# Fitting a Nanobody to a Helical Face of a Recombinase Domain

The target is a resolvase/invertase-type recombinase catalytic domain-containing protein from Coriobacteriia. Its helices present aromatic and aliphatic side chains among arginines, so a binder must cover nonpolar surface while accommodating positive charge.

Target sequence: MRAEGRALRAAIYASASNWAPLTRPDVPLAEQSRRCREAIDADPTLRRAATYRNRYANGEAGDYRRLVEDAVNRRFDCLVVCGGNRLGPSERAAFFLVGRFLAPAGFRVVDVAEGWDTEASGGRAYAFHLRGMSRTERRAERRSEDGAQEQED

Starting nanobody: EVQLQASGGGFVQPGGSLRLSCAASGYTSDVIRYGWFRQAPGKEREFVSAIADLGFDLTYYADSVKGRFTISRDNSKNTVYLQMNSLRAEDTATYYCAPGRYFGIGNLFESFTYWGQGTQVTVSS

Predicted complex (target, then binder):
Amino acid sequence: MRAEGRALRAAIYASASNWAPLTRPDVPLAEQSRRCREAIDADPTLRRAATYRNRYANGEAGDYRRLVEDAVNRRFDCLVVCGGNRLGPSERAAFFLVGRFLAPAGFRVVDVAEGWDTEASGGRAYAFHLRGMSRTERRAERRSEDGAQEQED
Amino acid sequence: EVQLQASGGGFVQPGGSLRLSCAASGYTSDVIRYGWFRQAPGKEREFVSAIADLGFDLTYYADSVKGRFTISRDNSKNTVYLQMNSLRAEDTATYYCAPGRYFGIGNLFESFTYWGQGTQVTVSS
């Protein structure tokens, strides 16, 4: 399955941004990075090549722009994250990054929080998972709003 | 289905400038990028420029226009622009815009569909 004579270059992305905060707990950046490193080190088809961080929760991109640009320039082969809710500022950005760029372009994506690996599942399945996560988050928002209105009455 | 309408063409002298607009309507939520293409009489349609949204704007230019043309986008108006400066006779063509639902590396025509009517740019002294 792996390329003859070399392991895939794996890039870690850790982000304080969380576009699904009601249904996915925050995980500190250091813990995100640690879990990604452990997954890479446990997989003989991968080697660590780069780490990208966004320490800002407020919509600033941190290293996200550099991550995308380095993917365009093929600086890595596999993206490892601790949850798809960390990718980009929104579900739309995450879906496009994975479903419309990385996976069709032959990148592997590993999500250590949810146990996804596009080598096994395919990129389409993971992209649909991201949309499902967004739907679940929106449902939780509506339930929270409905509960507040009922208590007010 | 998305529909794109290019406009803003005209007649201009060499060295002049024009700004083309590409207005998007219909289902646009699934469009990841927009491309500008041009076709001169008797020639094949060629790539000019593209802009993609992957959380920020990522822009591409054909070598023949690099440094002279600038692509940009106004999300509030669902409109993409092509600012054309330092125009030359060889820029004379019908200019088209097209949407893309995939970000392609290396194949700039891949995933572009539904080429509306173009807008004519004529550069002549």

All structures are computed, and every effect on binding is a model's assessment of the interface rather than a measurement. Numbering is sequential along each chain and follows no antibody scheme.

## Round 1: I32V+L54W

Binder I32, in CDR1, rests on target F96 and R100. In CDR2, L54 contacts target V68, F96 and F101 and forms a backbone hydrogen bond with Y64. Per the model, I32V+L54W probably impairs recognition severely.

No reliable pose emerges. Tryptophan may be too bulky here, although neither mutation is tested alone.

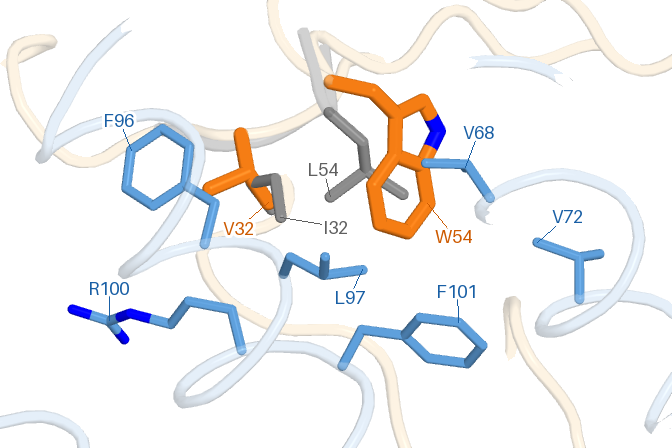
I32V+L54W near target V68, F96, R100 and F101, with old side chains gray, new ones orange and target residues blue. In every panel, a dashed line is a polar contact in that particular model; a bond that most other predictions lack is treated as absent in the text.

## Round 2: I32V+F56Y+I105P

I32V recurs on the starting design, joined by mutations at F56, which touches target R65 and V68, and CDR3 residue I105, which touches target F101. In this variant, the binder's predicted hold is stronger, making it the running best.

V32 retains the isoleucine's partners, casting suspicion on L54W in round 1. Y56 lies against target A61, Y64 and P89, while P105 grazes V72, F101 and A105. Their contributions cannot be separated.

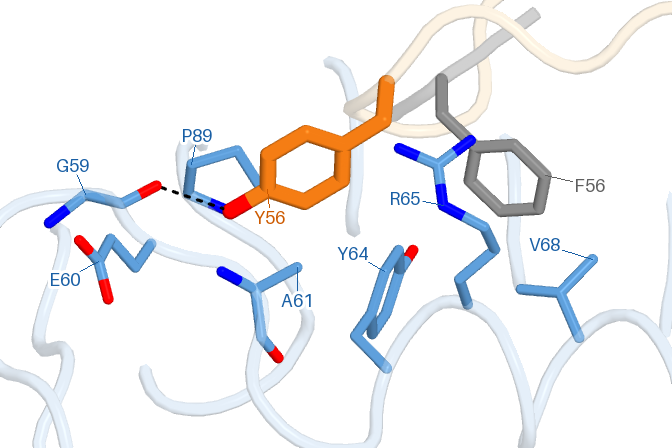
F56Y among target A61, Y64, R65, V68 and P89.

## Round 3: V31M+D53A+R101Y

Binder V31 and R101 form backbone hydrogen bonds with target R92 and R100, respectively, and binder D53 makes a salt bridge to R92. The modelled complex is likely far looser than with the running best.

The binder cannot be placed with confidence. Removing the salt bridge is one plausible cause.

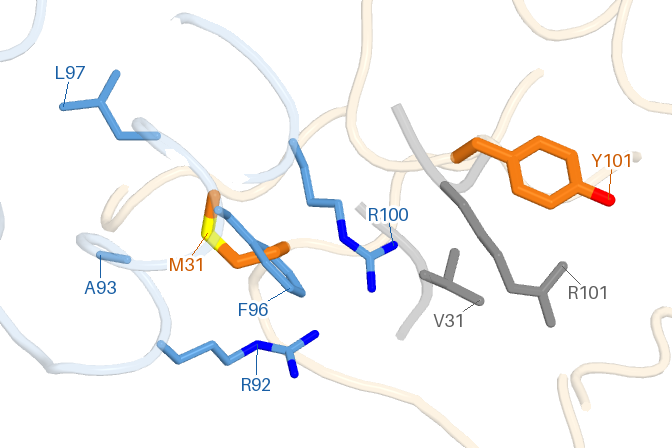
V31M and R101Y overlaid on the earlier pose, near target R92, F96 and R100.

## Round 4: D57T+P105Q

Binder D57 brushes target R65, and P105 lightly meets target V72, F101 and A105. With D57T+P105Q included, the binder is expected to underperform the running best badly.

T57 has no stable contact, and Q105 leans on target A105. Losing either negative charge near an arginine or proline's rigidity could be responsible.

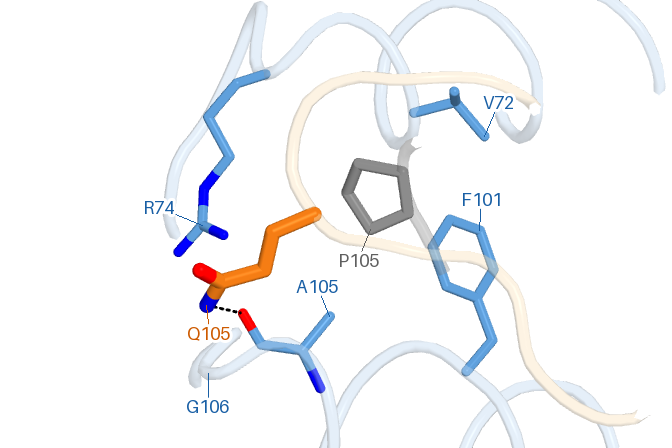
P105Q beside target V72, F101 and A105.

## Round 5: A52F

Binder A52, in CDR2, makes no consistent target contact. Per the model, A52F probably impairs recognition greatly.

F52 reaches target V72, but the binder shifts, losing the D53 salt bridge and the contacts of L54 and Y56 with target Y64. In this background, the ring apparently fits only by displacing its neighbors.

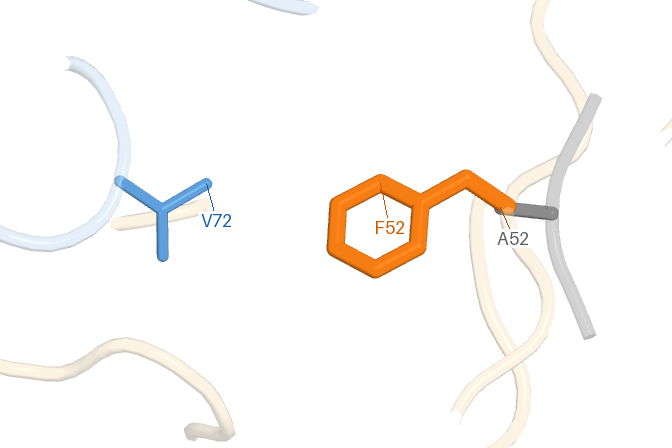
A52F beside target V72.

## Round 6: L58N

Binder L58, in CDR2, lies against target R65 and V68. In the L58N variant, the computed hold is much weaker.

No dependable pose results. Asparagine approaches leucine in size, but its polar amide is probably a poor partner for valine.

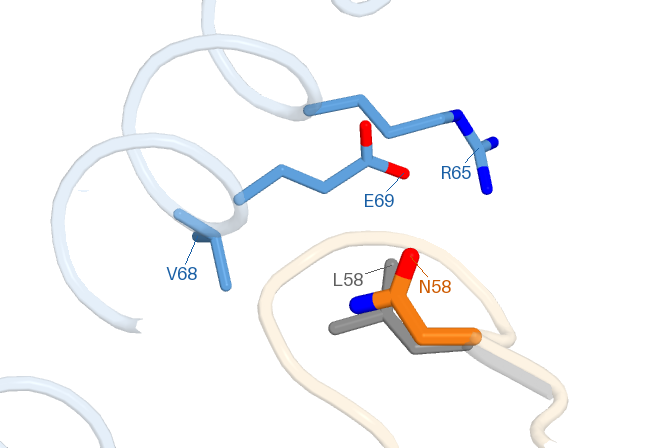
L58N overlaid on the earlier pose, near target R65, V68 and E69.

## Round 7: R33L

Binder R33, in CDR1, has no lasting partner on the target. The modelled complex bearing R33L is likely tighter, and this design becomes the running best.

L33 also lacks a partner, but binder D30 gains a salt bridge to target R131, and Y56 gains contact with target V68. The benefit seems indirect, perhaps from an adjusted loop or less positive charge near an arginine-rich surface.

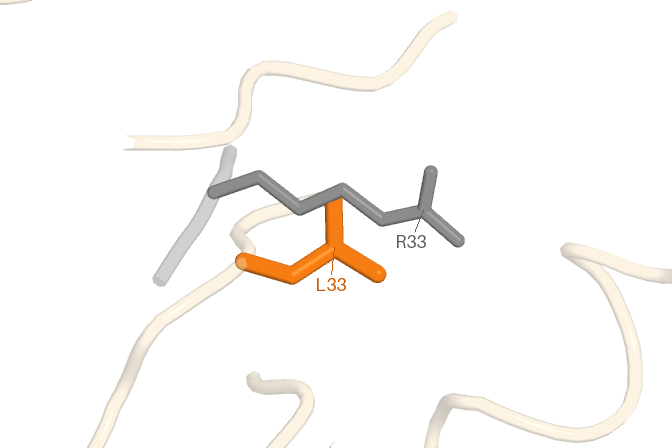
R33L, with no target residue close enough to show.

## Round 8: D53E+Y102K

Binder D53 pairs with target R92, while Y102, in CDR3, covers target R100 and P104. With both mutations, the binder is predicted to fall far behind the running best.

E53 keeps the salt bridge and touches target F96, but K102 only skims R100. The pose moves, and the bridge to target R131 disappears. The longer acid may misalign CDR2, or lysine may be repelled by R100.

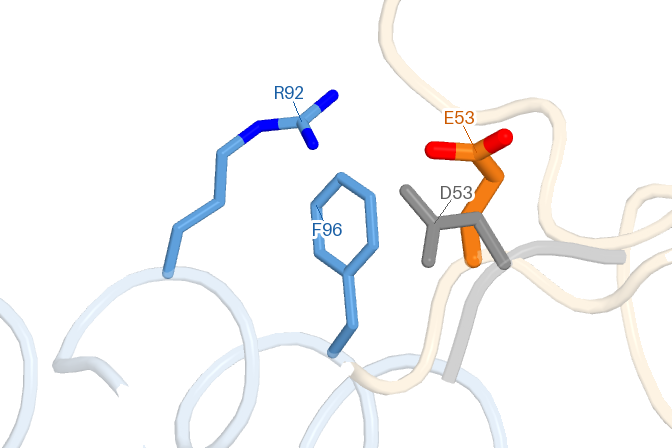
D53E with target R92 and F96.

## Round 9: S29E+D53N

Binder S29, in CDR1, grazes target F96 and R92, the salt-bridge partner of D53. Per the model, S29E+D53N probably harms recognition substantially.

E29 remains peripheral, while N53 trades the bridge for contact with F96, and the pose shifts. An amide cannot supply aspartate's charge, which makes D53N the likelier, though unproven, cause.

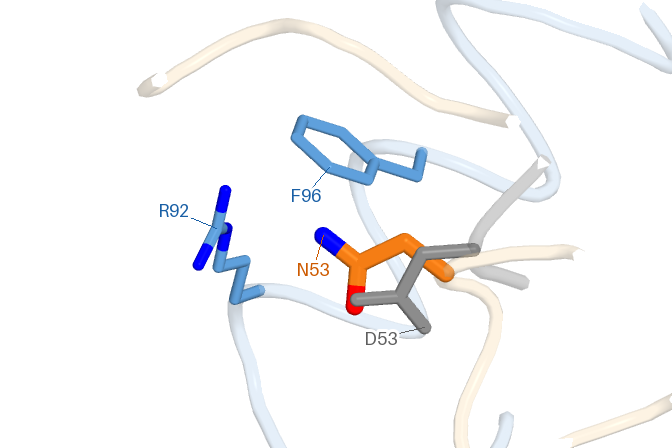
D53N with target R92 and F96.

## Round 10: G104N

Binder G104, in CDR3, makes no steady contact with the target. In the G104N variant, the predicted hold is stronger, and the mutation is carried forward.

N104 makes none either, so contacts do not explain the gain. Replacing flexible glycine may help settle the loop.

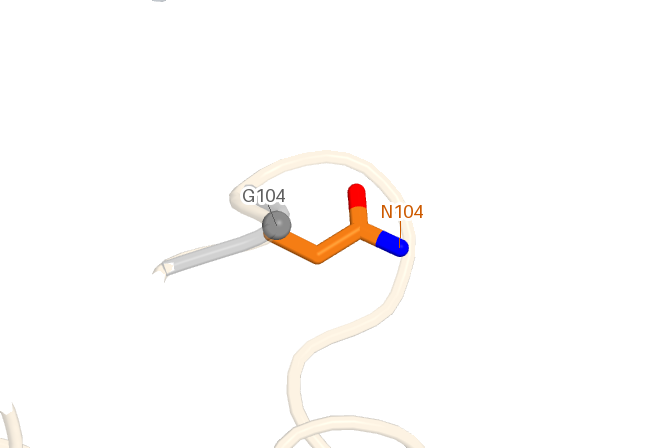
G104N, with no target residue near enough to draw.

## Round 11: L54Y

Binder L54 sits against target F96 and F101, with a backbone hydrogen bond to Y64. The modelled complex bearing L54Y is likely much looser than with the running best.

Y54 preserves these interactions and adds target L97, but binder Y56 leaves target R65 and V68 for A61 and P89. Together with round 1, this suggests that a large aromatic at 54 disturbs the surrounding fit.

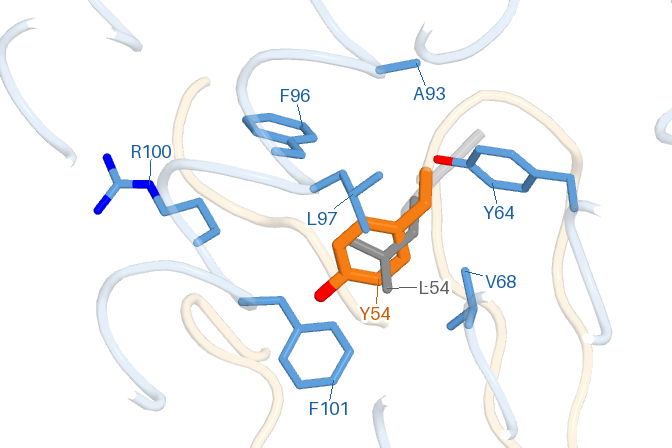
L54Y among target Y64, F96, L97 and F101.

## Round 12: A52F

Binder A52 still lacks a stable contact, but the running best has acquired R33L and G104N since round 5. With A52F included, the binder is expected to track the running best closely, and the mutation is not retained.

F52 now nestles against target F96, R100 and F101. Binder L54, L58 and N104 gain contacts, while D30, V32 and Y102 lose interactions with target R100. Gains and losses appear to cancel.

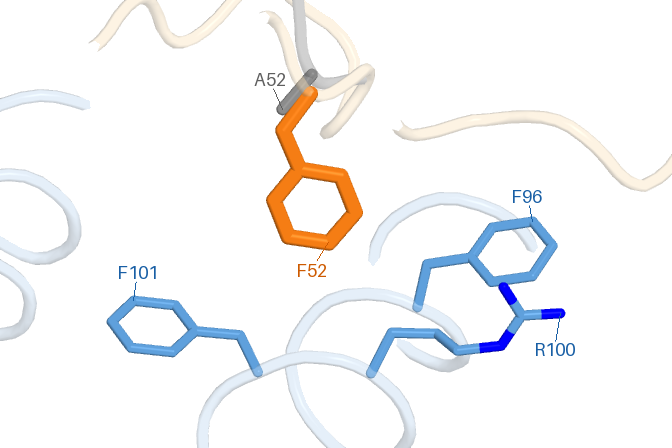
A52F with target F96, R100 and F101.

## Round 13: Y56W

Binder Y56 rests on target Y64, R65 and V68. Per the model, Y56W probably weakens recognition sharply.

W56 touches the same residues, leaving the loss unexplained by contacts. The larger indole may fit them less well.

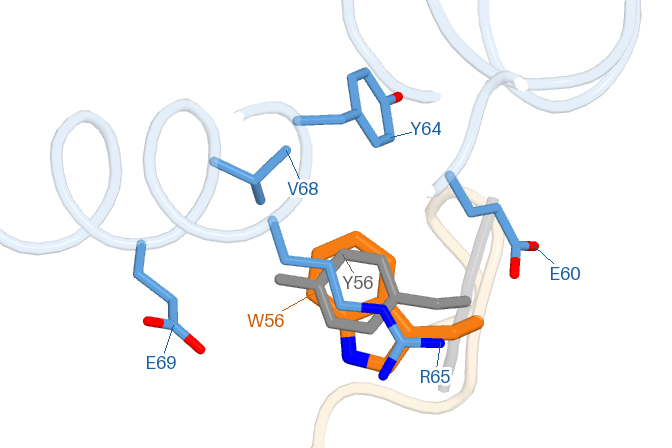
Y56W beside target Y64, R65 and V68.

## Round 14: S29N+Y56D+P105L

Binder S29 skims target R92 and F96, Y56 covers target Y64, R65 and V68, and P105 now presses on target V72 and F101. In this variant, the computed hold is far weaker.

The model finds no convincing pose. Exchanging the ring at 56 for a small acid could be costly, as could losing the proline.

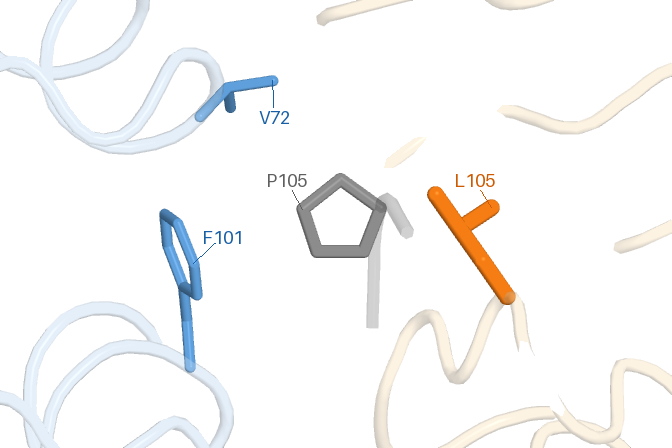
P105L overlaid on the earlier pose, beside target V72 and F101.

## Round 15: V31T+A52F

Binder V31 now only brushes target R92 and F96, and A52 remains without a steady partner. The modelled complex bearing V31T+A52F is likely tighter than with the running best, and both mutations are kept.

F52 again meets target F96, R100 and F101, with the same exchange of contacts as in round 12. That comparison points to V31T as the difference when F52 is present. T31 has no stable target contact, so the reason is unclear, although its hydroxyl may suit an exposed position.

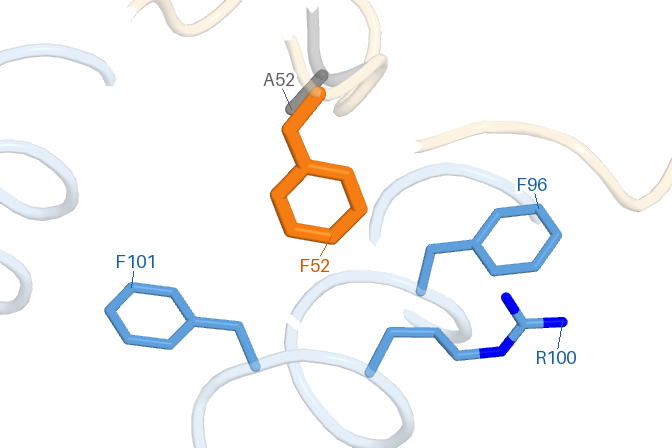
A52F against target F96, R100 and F101.

## The resulting design

The overall best comes from round 15 and carries V31T+I32V+R33L+A52F+F56Y+G104N+I105P. It is predicted to bind far better than the start, through a confidently modelled interface.

Final sequence: EVQLQASGGGFVQPGGSLRLSCAASGYTSDTVLYGWFRQAPGKEREFVSAIFDLGYDLTYYADSVKGRFTISRDNSKNTVYLQMNSLRAEDTATYYCAPGRYFNPGNLFESFTYWGQGTQVTVSS

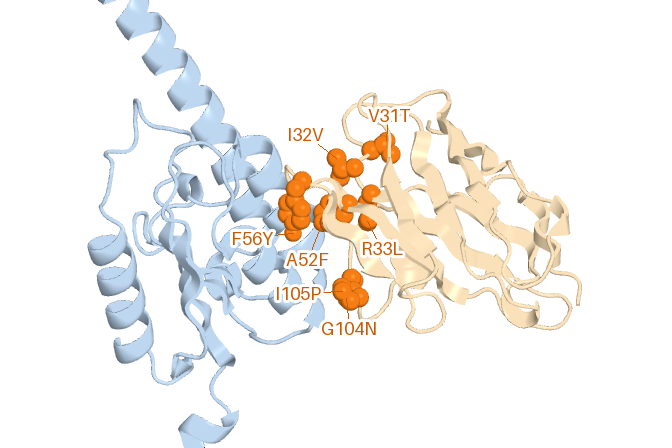
The final complex, with the target pale blue, the binder pale orange and mutated side chains as orange spheres.

## What this target wants

The predictions favor closely fitted nonpolar side chains across the helices. Binder V32, F52 and L54 gather on target F96, and Y56 covers target Y64 and R65. Binder L58, Y60, F103 and P105 surround target V72, while Y102 lies on target R100 and P104.

The favored polar anchors are an aspartate at binder 53, paired with target R92, and backbone hydrogen bonds linking binder R101 and F103 to target R100. Leucine at binder 33, asparagine at 104 and threonine at 31 appear to help indirectly. Phenylalanine at 52 depends on context, featuring in an improvement only alongside all three.

The predictions argue against tyrosine at binder 54, tryptophan at 56 and asparagine at 58. Tryptophan at 54 and replacements of D53, Y102 or P105 also look unfavorable, although that evidence comes only from combined mutations.